# Mutations in a minibinder against a Streptomyces STAS domain-containing protein

The target is a STAS domain-containing protein from Streptomyces.

Target sequence: MSLDWQYATHRDVVVVTLTGHLGGEALACFVGAIAWVQARSTGPVLLDVTGLISWSTEGEAAVLDAARLLGTQPLALCGISDLPTRAIAANGPNPLSIYPDLDTALDALIPQG

Starting binder sequence: SREVERLVRLVRKALGGRPSPELDEIVRRAREALRNAKSEEEYAIIVGKFIFGLKALLLEVENQ

The two are predicted to dock like this:
């Protein structure tokens, strides 16, 4: 099982859409993708995982750690309703902003939008 | 890496002979970074980075 992704921009917001499985050997690829986005952009980054079939505990942790990798760029996440969440606290502080879906996230992230 | 090289070829095919300074820079940076990788984990991260960058460039070229 492998991870795949799509890339788009909406104003300053980079949207990375993930499909497949985030775990195992795909973790290095995900870390690399975040590094590329960090090096090429200055605005918020949105991870859309609506189409992700599954993630491992290590995959979820990598998503949380991506906020640290992006430094000052805000990280947002949407589409997690069907994924098991263990480290992402439903009612506690998270290092990233969580939205129910892509449209809601983009409305929040795009200024004057 | 074989996957990086394959994607470079796909981008060049999509360019159809047009020059791309962005592709040239990606290739240069990828070769340098892979040469300097100090572990298999670091190598895999670098490969993932440049695969992502090349796929992003391919989509931009195909949308022109």
């Amino acid at each position: 099982m492998s991870l795949d992704w799509q890339y788009a921009t909406h104003r300053d917001v980079v949207v990375v859409t993930l499909t497949g499985h985030l775990g195992g050997e795909a973790l290095a690829c995900f870390v690399g993708a975040i590094a590329w986005v960090q090096a090429r952009s200055t605005g918020p980054v949105l991870l859309d995982v609506t189409g992700l079939i599954s993630w491992s505990t290590e995959g979820e942790a990598a998503v949380l750690d991506a906020a640290r990798l992006l430094g000052t760029q805000p990280l947002a996440l949407c589409g997690i309703s069907d994924l098991p969440t263990r480290a992402i606290a439903a009612n506690g502080p998270n290092p990233l902003s969580i939205y129910p879906d892509l449209d809601t996230a983009l409305d929040a992230l795009i200024p004057q939008g | 890496s074989r996957e990086v090289e394959r994607l470079v070829r796909l981008v060049r095919k999509a360019l159809g002979g047009r020059p791309s300074p962005e592709l040239d820079e990606i290739v240069r940076r990828a070769r340098e970074a892979l040469r300097n990788a100090k572990s298999e984990e670091e190598y895999a991260i670098i490969v993932g980075k440049f695969i992502f960058g090349l796929k992003a460039l391919l989509l931009e070229v195909e949308n022109q």

All structures and effects on binding are computed predictions, not measurements.

## Step 1: I45N and F52I

Both mutations lie in binder helix 3, where Ile45 rests against target Ala28 and Val31, and Phe52 sits among target Trp5, Tyr7, Val16, Ala33, Trp36 and Val37. Predicted binding is weaker, so the starting sequence remains the best design so far. The variant has no reliable placement on the target. A polar asparagine and a smaller, branched isoleucine could each reduce hydrophobic packing, but their effects cannot be separated.

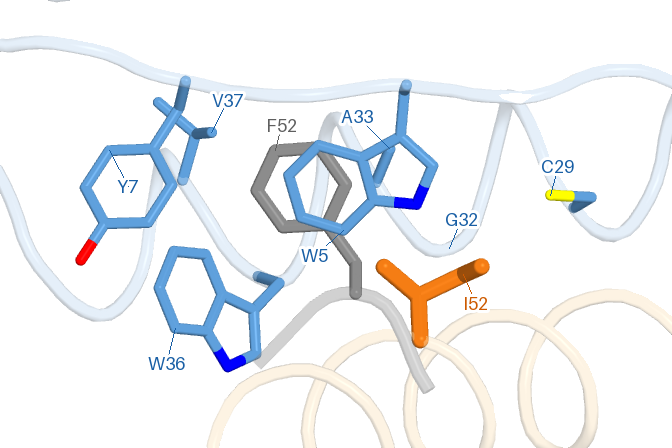
F52I near target Trp5, Tyr7 and Trp36, with the old side chain in gray, the new one in orange and target residues in blue. Dashes in these pictures mark polar contacts in a single prediction; the text goes by what most predictions agree on, which may be fewer bonds.

## Step 2: E60A

Binder Glu60, late in helix 3, has no consistent contact with the target. Replacing it with alanine is predicted to destabilize the complex, and the mutation is dropped. The binding arrangement becomes uncertain, a result that direct contacts do not explain.

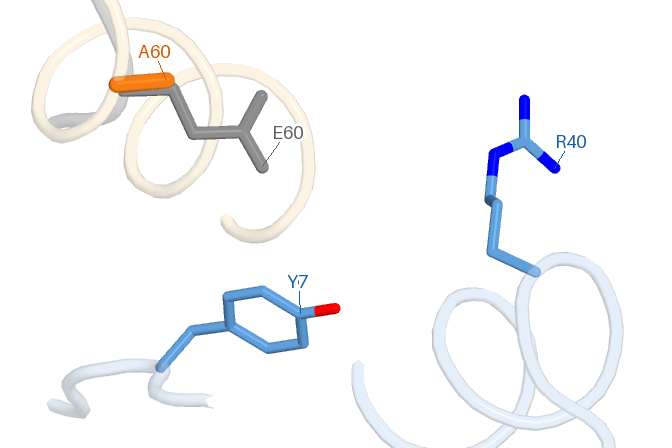
E60A, shown with target Tyr7 and Arg40.

## Step 3: F52T

A small, polar threonine replaces binder Phe52, whose ring occupies the hydrophobic patch around target Trp5, Tyr7 and Trp36. This is predicted to weaken binding, so phenylalanine stays. No dependable complex emerges, probably because threonine covers too little of this broad nonpolar surface.

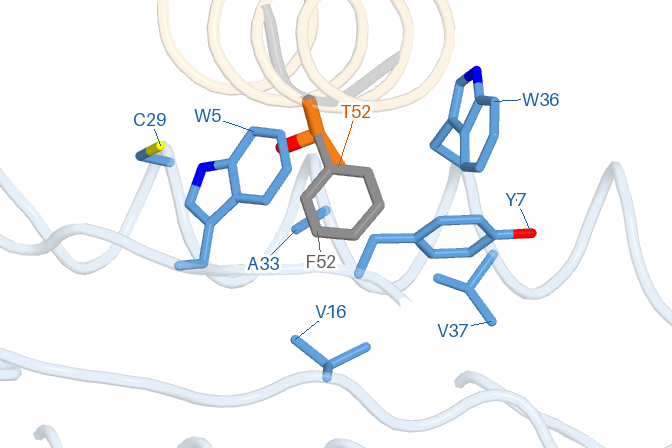
F52T overlaid on the starting design's pose, with target Trp5, Tyr7, Val16 and Trp36.

## Step 4: F52Y and G53V

The binder's Phe52 ring gains a hydroxyl within the hydrophobic patch, while neighboring Gly53, which only grazes target Trp36, becomes valine. The pair is predicted to diminish binding and is not kept. The new contacts cannot be assigned with confidence. Burying the hydroxyl may be costly, or valine may crowd the tryptophan.

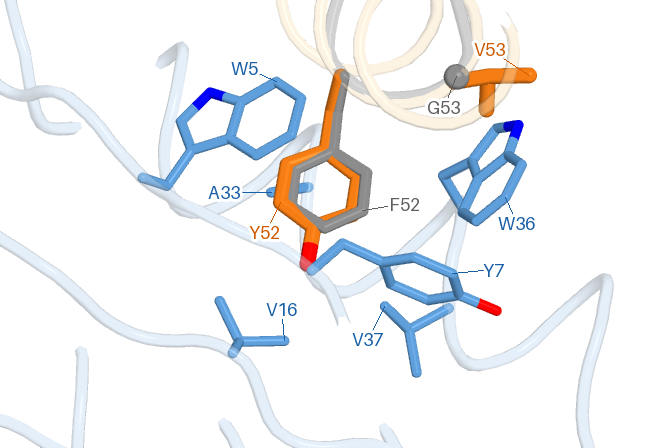
F52Y and G53V superimposed on the starting pose, with target Trp5, Tyr7 and Trp36.

## Step 5: K49T

Threonine replaces Lys49 in binder helix 3, which lies against target Gly32 and Trp36. Predicted binding is weaker than for the best design so far, and lysine is retained. The variant's position is poorly defined. Lysine's long hydrocarbon stem can pack against an aromatic ring, and threonine plausibly lacks the reach.

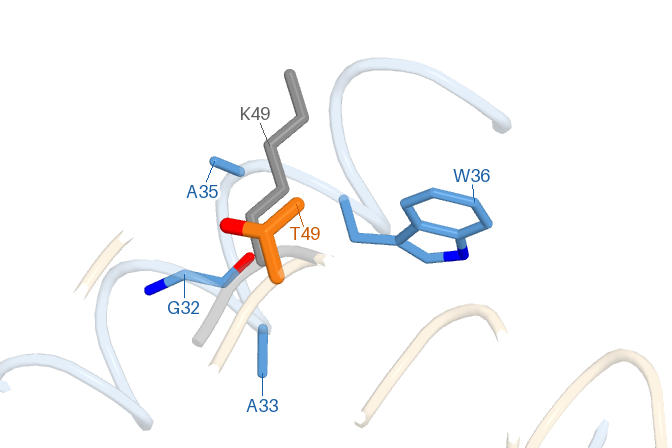
K49T beside target Gly32, Ala33, Ala35 and Trp36.

## Step 6: K49L and F52A

Leucine takes the place of binder Lys49 beside target Gly32 and Trp36, and alanine removes the binder's Phe52 ring from the hydrophobic patch. Together they are predicted to destabilize the complex, and both are discarded. No convincing interface is modelled. Given step 3, losing the ring is a likely cause, while leucine's own effect is unknown.

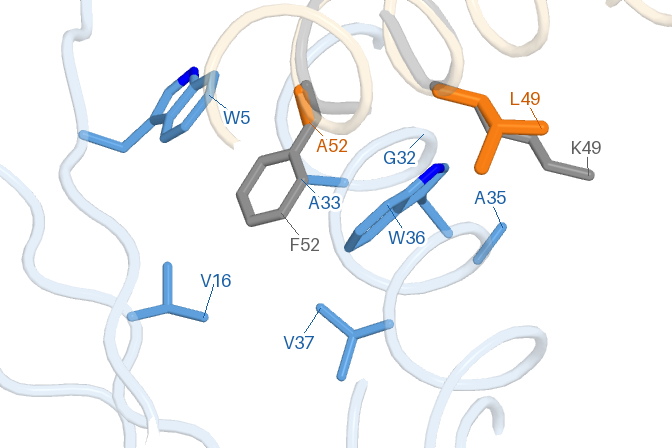
K49L and F52A laid onto the starting pose, with target Trp5, Val16, Gly32 and Trp36.

## Step 7: G53M and K55M

Methionines replace two residues of binder helix 3: Gly53, in slight contact with target Trp36, and Lys55, which forms a salt bridge with target Asp4. The mutations are predicted to weaken binding and are set aside. The bound geometry is unresolved. Neutral methionine cannot preserve the charge pair, and a side chain at position 53 may have too little room.

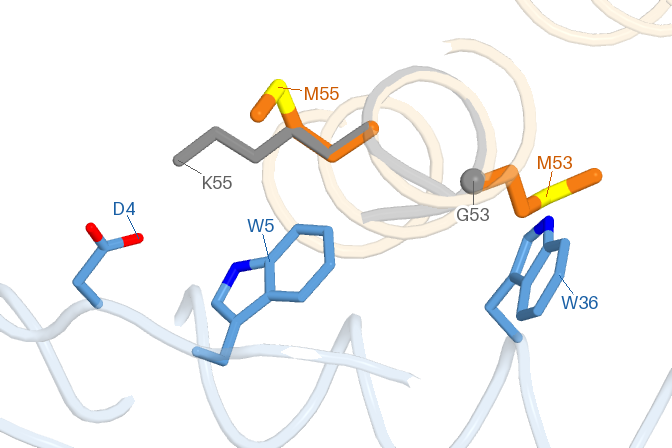
G53M and K55M overlaid on the starting pose, with target Asp4, Trp5 and Trp36.

## Step 8: K55L and A56I

Binder Lys55, the partner of target Asp4, becomes leucine, and binder Ala56, which touches target Tyr7 and Trp36, becomes isoleucine. Predicted binding is weaker, so neither is carried forward. The variant cannot be placed reliably. Loss of the salt bridge, crowding of the aromatic rings, or both could be responsible.

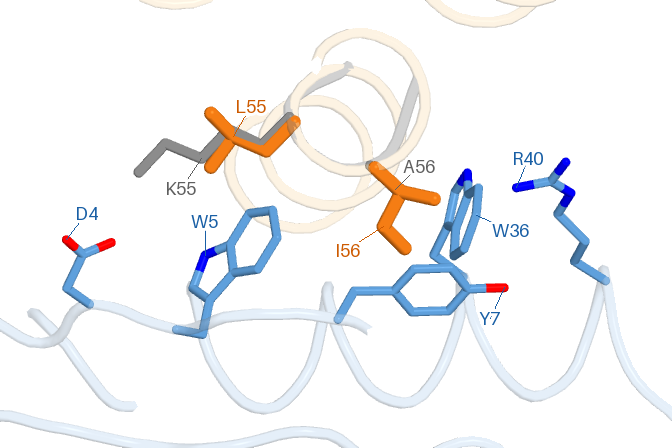
K55L and A56I superimposed on the starting pose, with target Asp4, Tyr7 and Trp36.

## Step 9: G48I and F52Y

Gly48 in binder helix 3, which brushes target Cys29, Gly32 and Ala33, becomes isoleucine, while tyrosine replaces binder Phe52 in the hydrophobic patch. The combination is predicted to diminish binding and is rejected. Its contacts remain uncertain. Both mutations add bulk where the fit may already be close, but this step isolates neither.

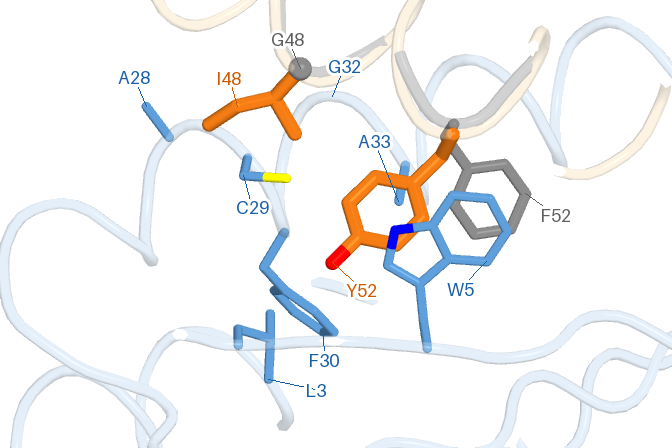
G48I and F52Y laid onto the starting pose, with target Trp5, Cys29, Gly32 and Ala33.

## Step 10: G48I

Here isoleucine replaces binder Gly48, near target Cys29, Gly32 and Ala33, with no accompanying mutation. It is predicted to weaken binding, and glycine stays. No well-defined binding mode results. The lack of a side chain probably lets the binder and target helices approach closely, and isoleucine would hold them apart.

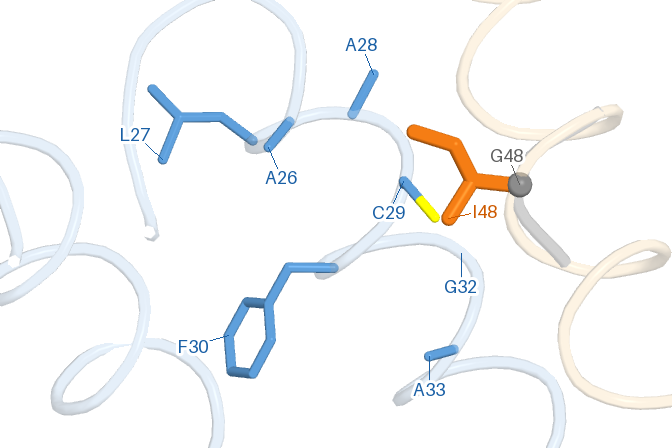
G48I overlaid on the starting pose, with target Ala28, Cys29, Gly32 and Ala33.

## Step 11: K49E and A56M

Glutamate reverses the charge of binder Lys49, next to target Gly32 and Trp36, and methionine replaces binder Ala56, next to target Tyr7 and Trp36. Predicted binding is essentially unchanged, and the starting sequence remains the best design so far.

Glu49 keeps both target contacts, while Met56 touches Tyr7 but no longer Trp36. Alongside step 5, this suggests that reach matters more than charge at position 49, although the two mutations could be offsetting each other.

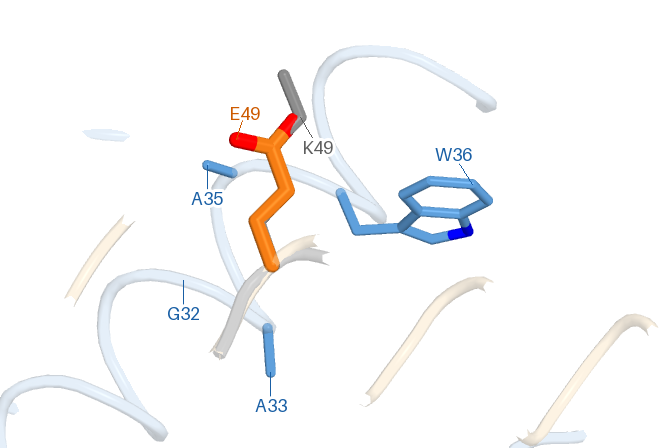
K49E beside target Gly32, Ala33, Ala35 and Trp36.

## Step 12: K55A

This mutation trims binder Lys55, which pairs with target Asp4, to a methyl side chain. It is predicted to destabilize the complex and is not adopted. The new interface is too uncertain to describe. All three replacements tried here remove the positive charge, and this single mutation gives the clearest indication that the salt bridge contributes.

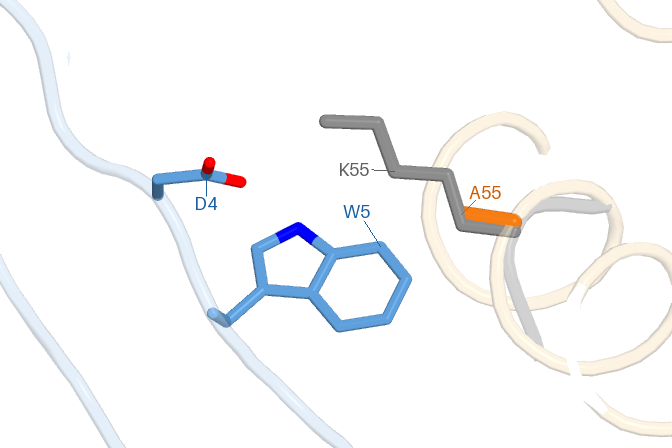
K55A superimposed on the starting pose, with target Asp4 and Trp5.

## Step 13: E22W and K49T

Tryptophan replaces Glu22 in binder helix 2, which forms a salt bridge with target Arg40, and threonine replaces binder Lys49 beside target Gly32 and Trp36. Predicted binding is weaker, and both mutations are dropped. The variant has no trustworthy orientation on the target. Losing the charge pair may contribute, but K49T is already unfavorable alone.

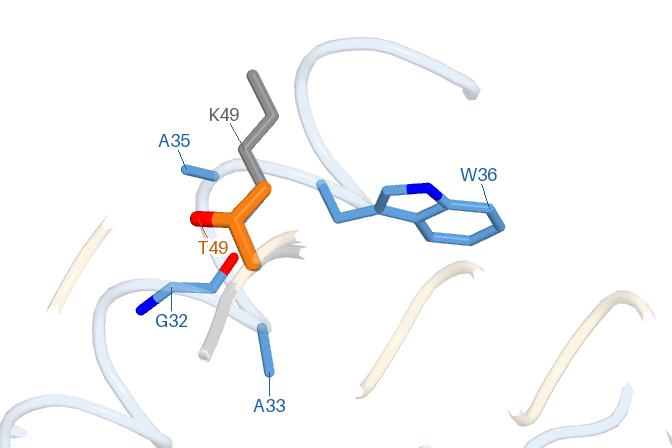
K49T laid onto the starting pose, with target Gly32, Ala35 and Trp36.

## Step 14: R29E

Glutamate replaces Arg29 in binder helix 2, a residue with no persistent target contact. The charge reversal is predicted to boost binding greatly, and the variant becomes the best design so far.

Glu29 forms a salt bridge with target Arg40, while binder Glu22 loses its own bridge to that residue. Since one bridge replaces another, the gain probably reflects a better-placed partner for Arg40, the removal of a repelling positive charge, or both.

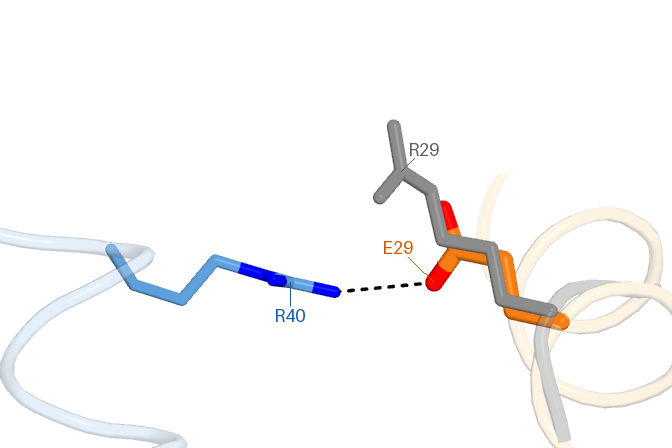
R29E, shown with target Arg40.

## Step 15: K49G and F52V

In the design carrying R29E, binder Lys49 lies along target Gly32, Ala35 and Trp36, and binder Phe52 still fills the hydrophobic patch. Shrinking them to glycine and valine is predicted to weaken binding sharply, so only R29E is carried forward.

Gly49 merely skims target Gly32, Ala33 and Trp36. Val52 retains target Trp5, Tyr7, Ala33 and Trp36 but falls short of Val16 and Val37. Binder Ile26 also loses its contact with target Trp36, and binder Glu29 its bridge to target Arg40, although binder Lys55 gains a hydrogen bond to the backbone of target Trp5. The smaller side chains seem to leave the patch underfilled and let the binder shift, disengaging helix 2.

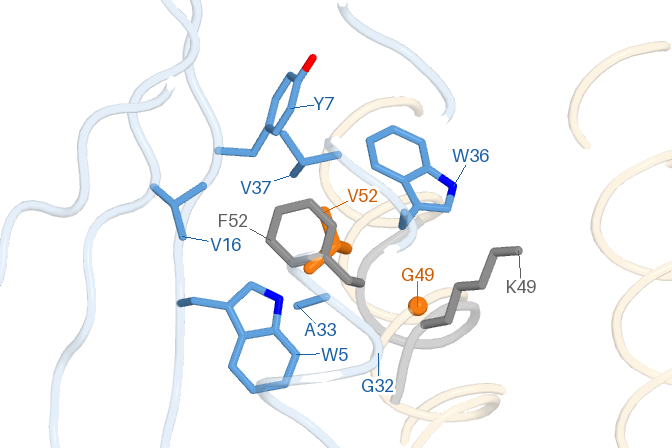
K49G and F52V among target Trp5, Tyr7, Val16, Gly32, Trp36 and Val37.

## Step 16: F50Y and L59Q

In binder helix 3, tyrosine replaces Phe50, which leans on target Trp36, and glutamine replaces Leu59, which scarcely reaches target Tyr7. The pair is predicted to strengthen binding, and both join R29E in the best design so far.

Tyr50 preserves the contact with Trp36, and Gln59 forms a hydrogen bond to the backbone of Tyr7, in a target strand. Binder Lys49 also comes close to the like-charged target Arg40. The hydrogen bond is a plausible source of the gain, but neither mutation is tested alone.

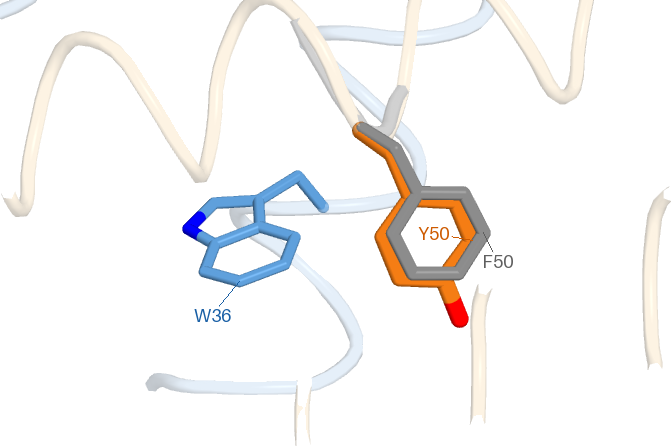
F50Y, shown with target Trp36.

## The final design and what the predictions favor

The best design overall carries R29E, F50Y and L59Q. Its predicted binding is much stronger than that of the starting design, and its interface is modelled with confidence.

Final binder sequence: SREVERLVRLVRKALGGRPSPELDEIVREAREALRNAKSEEEYAIIVGKYIFGLKALLQEVENQ

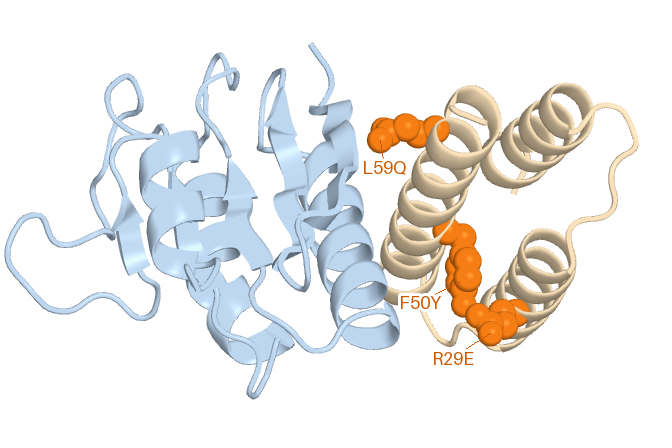
The whole final complex, with the target in pale blue, the binder in pale orange and side chains that differ from the start as orange spheres.

The predictions favor a binder helix laid closely across the target's hydrophobic patch, with phenylalanine at position 52 reaching among Trp5, Tyr7 and Trp36 to Val16 and Val37. Binder Ile26, aromatic Tyr50 and the stem of Lys49 surround target Trp36, and position 49 appears to need length more than a particular charge. Nonpolar binder residues complete the packing: Ile45 on target Ala28 and Val31, Ile51 on target Trp5, and Ala56 on target Tyr7.

Around this core, the predictions favor complementary polar groups on the binder: glutamate at 29 for target Arg40, lysine at 55 for target Asp4, and probably glutamine at 59 for the backbone of target Tyr7. They also favor keeping binder Glu60, for reasons the contacts do not reveal.

They disfavor a small residue at binder position 52, a short one at 49, bulk at 48, a neutral residue at 55 and arginine at 29. Asparagine at 45, tyrosine at 52, larger residues at 53 and isoleucine at 56 also warrant caution, although each is seen only alongside another mutation.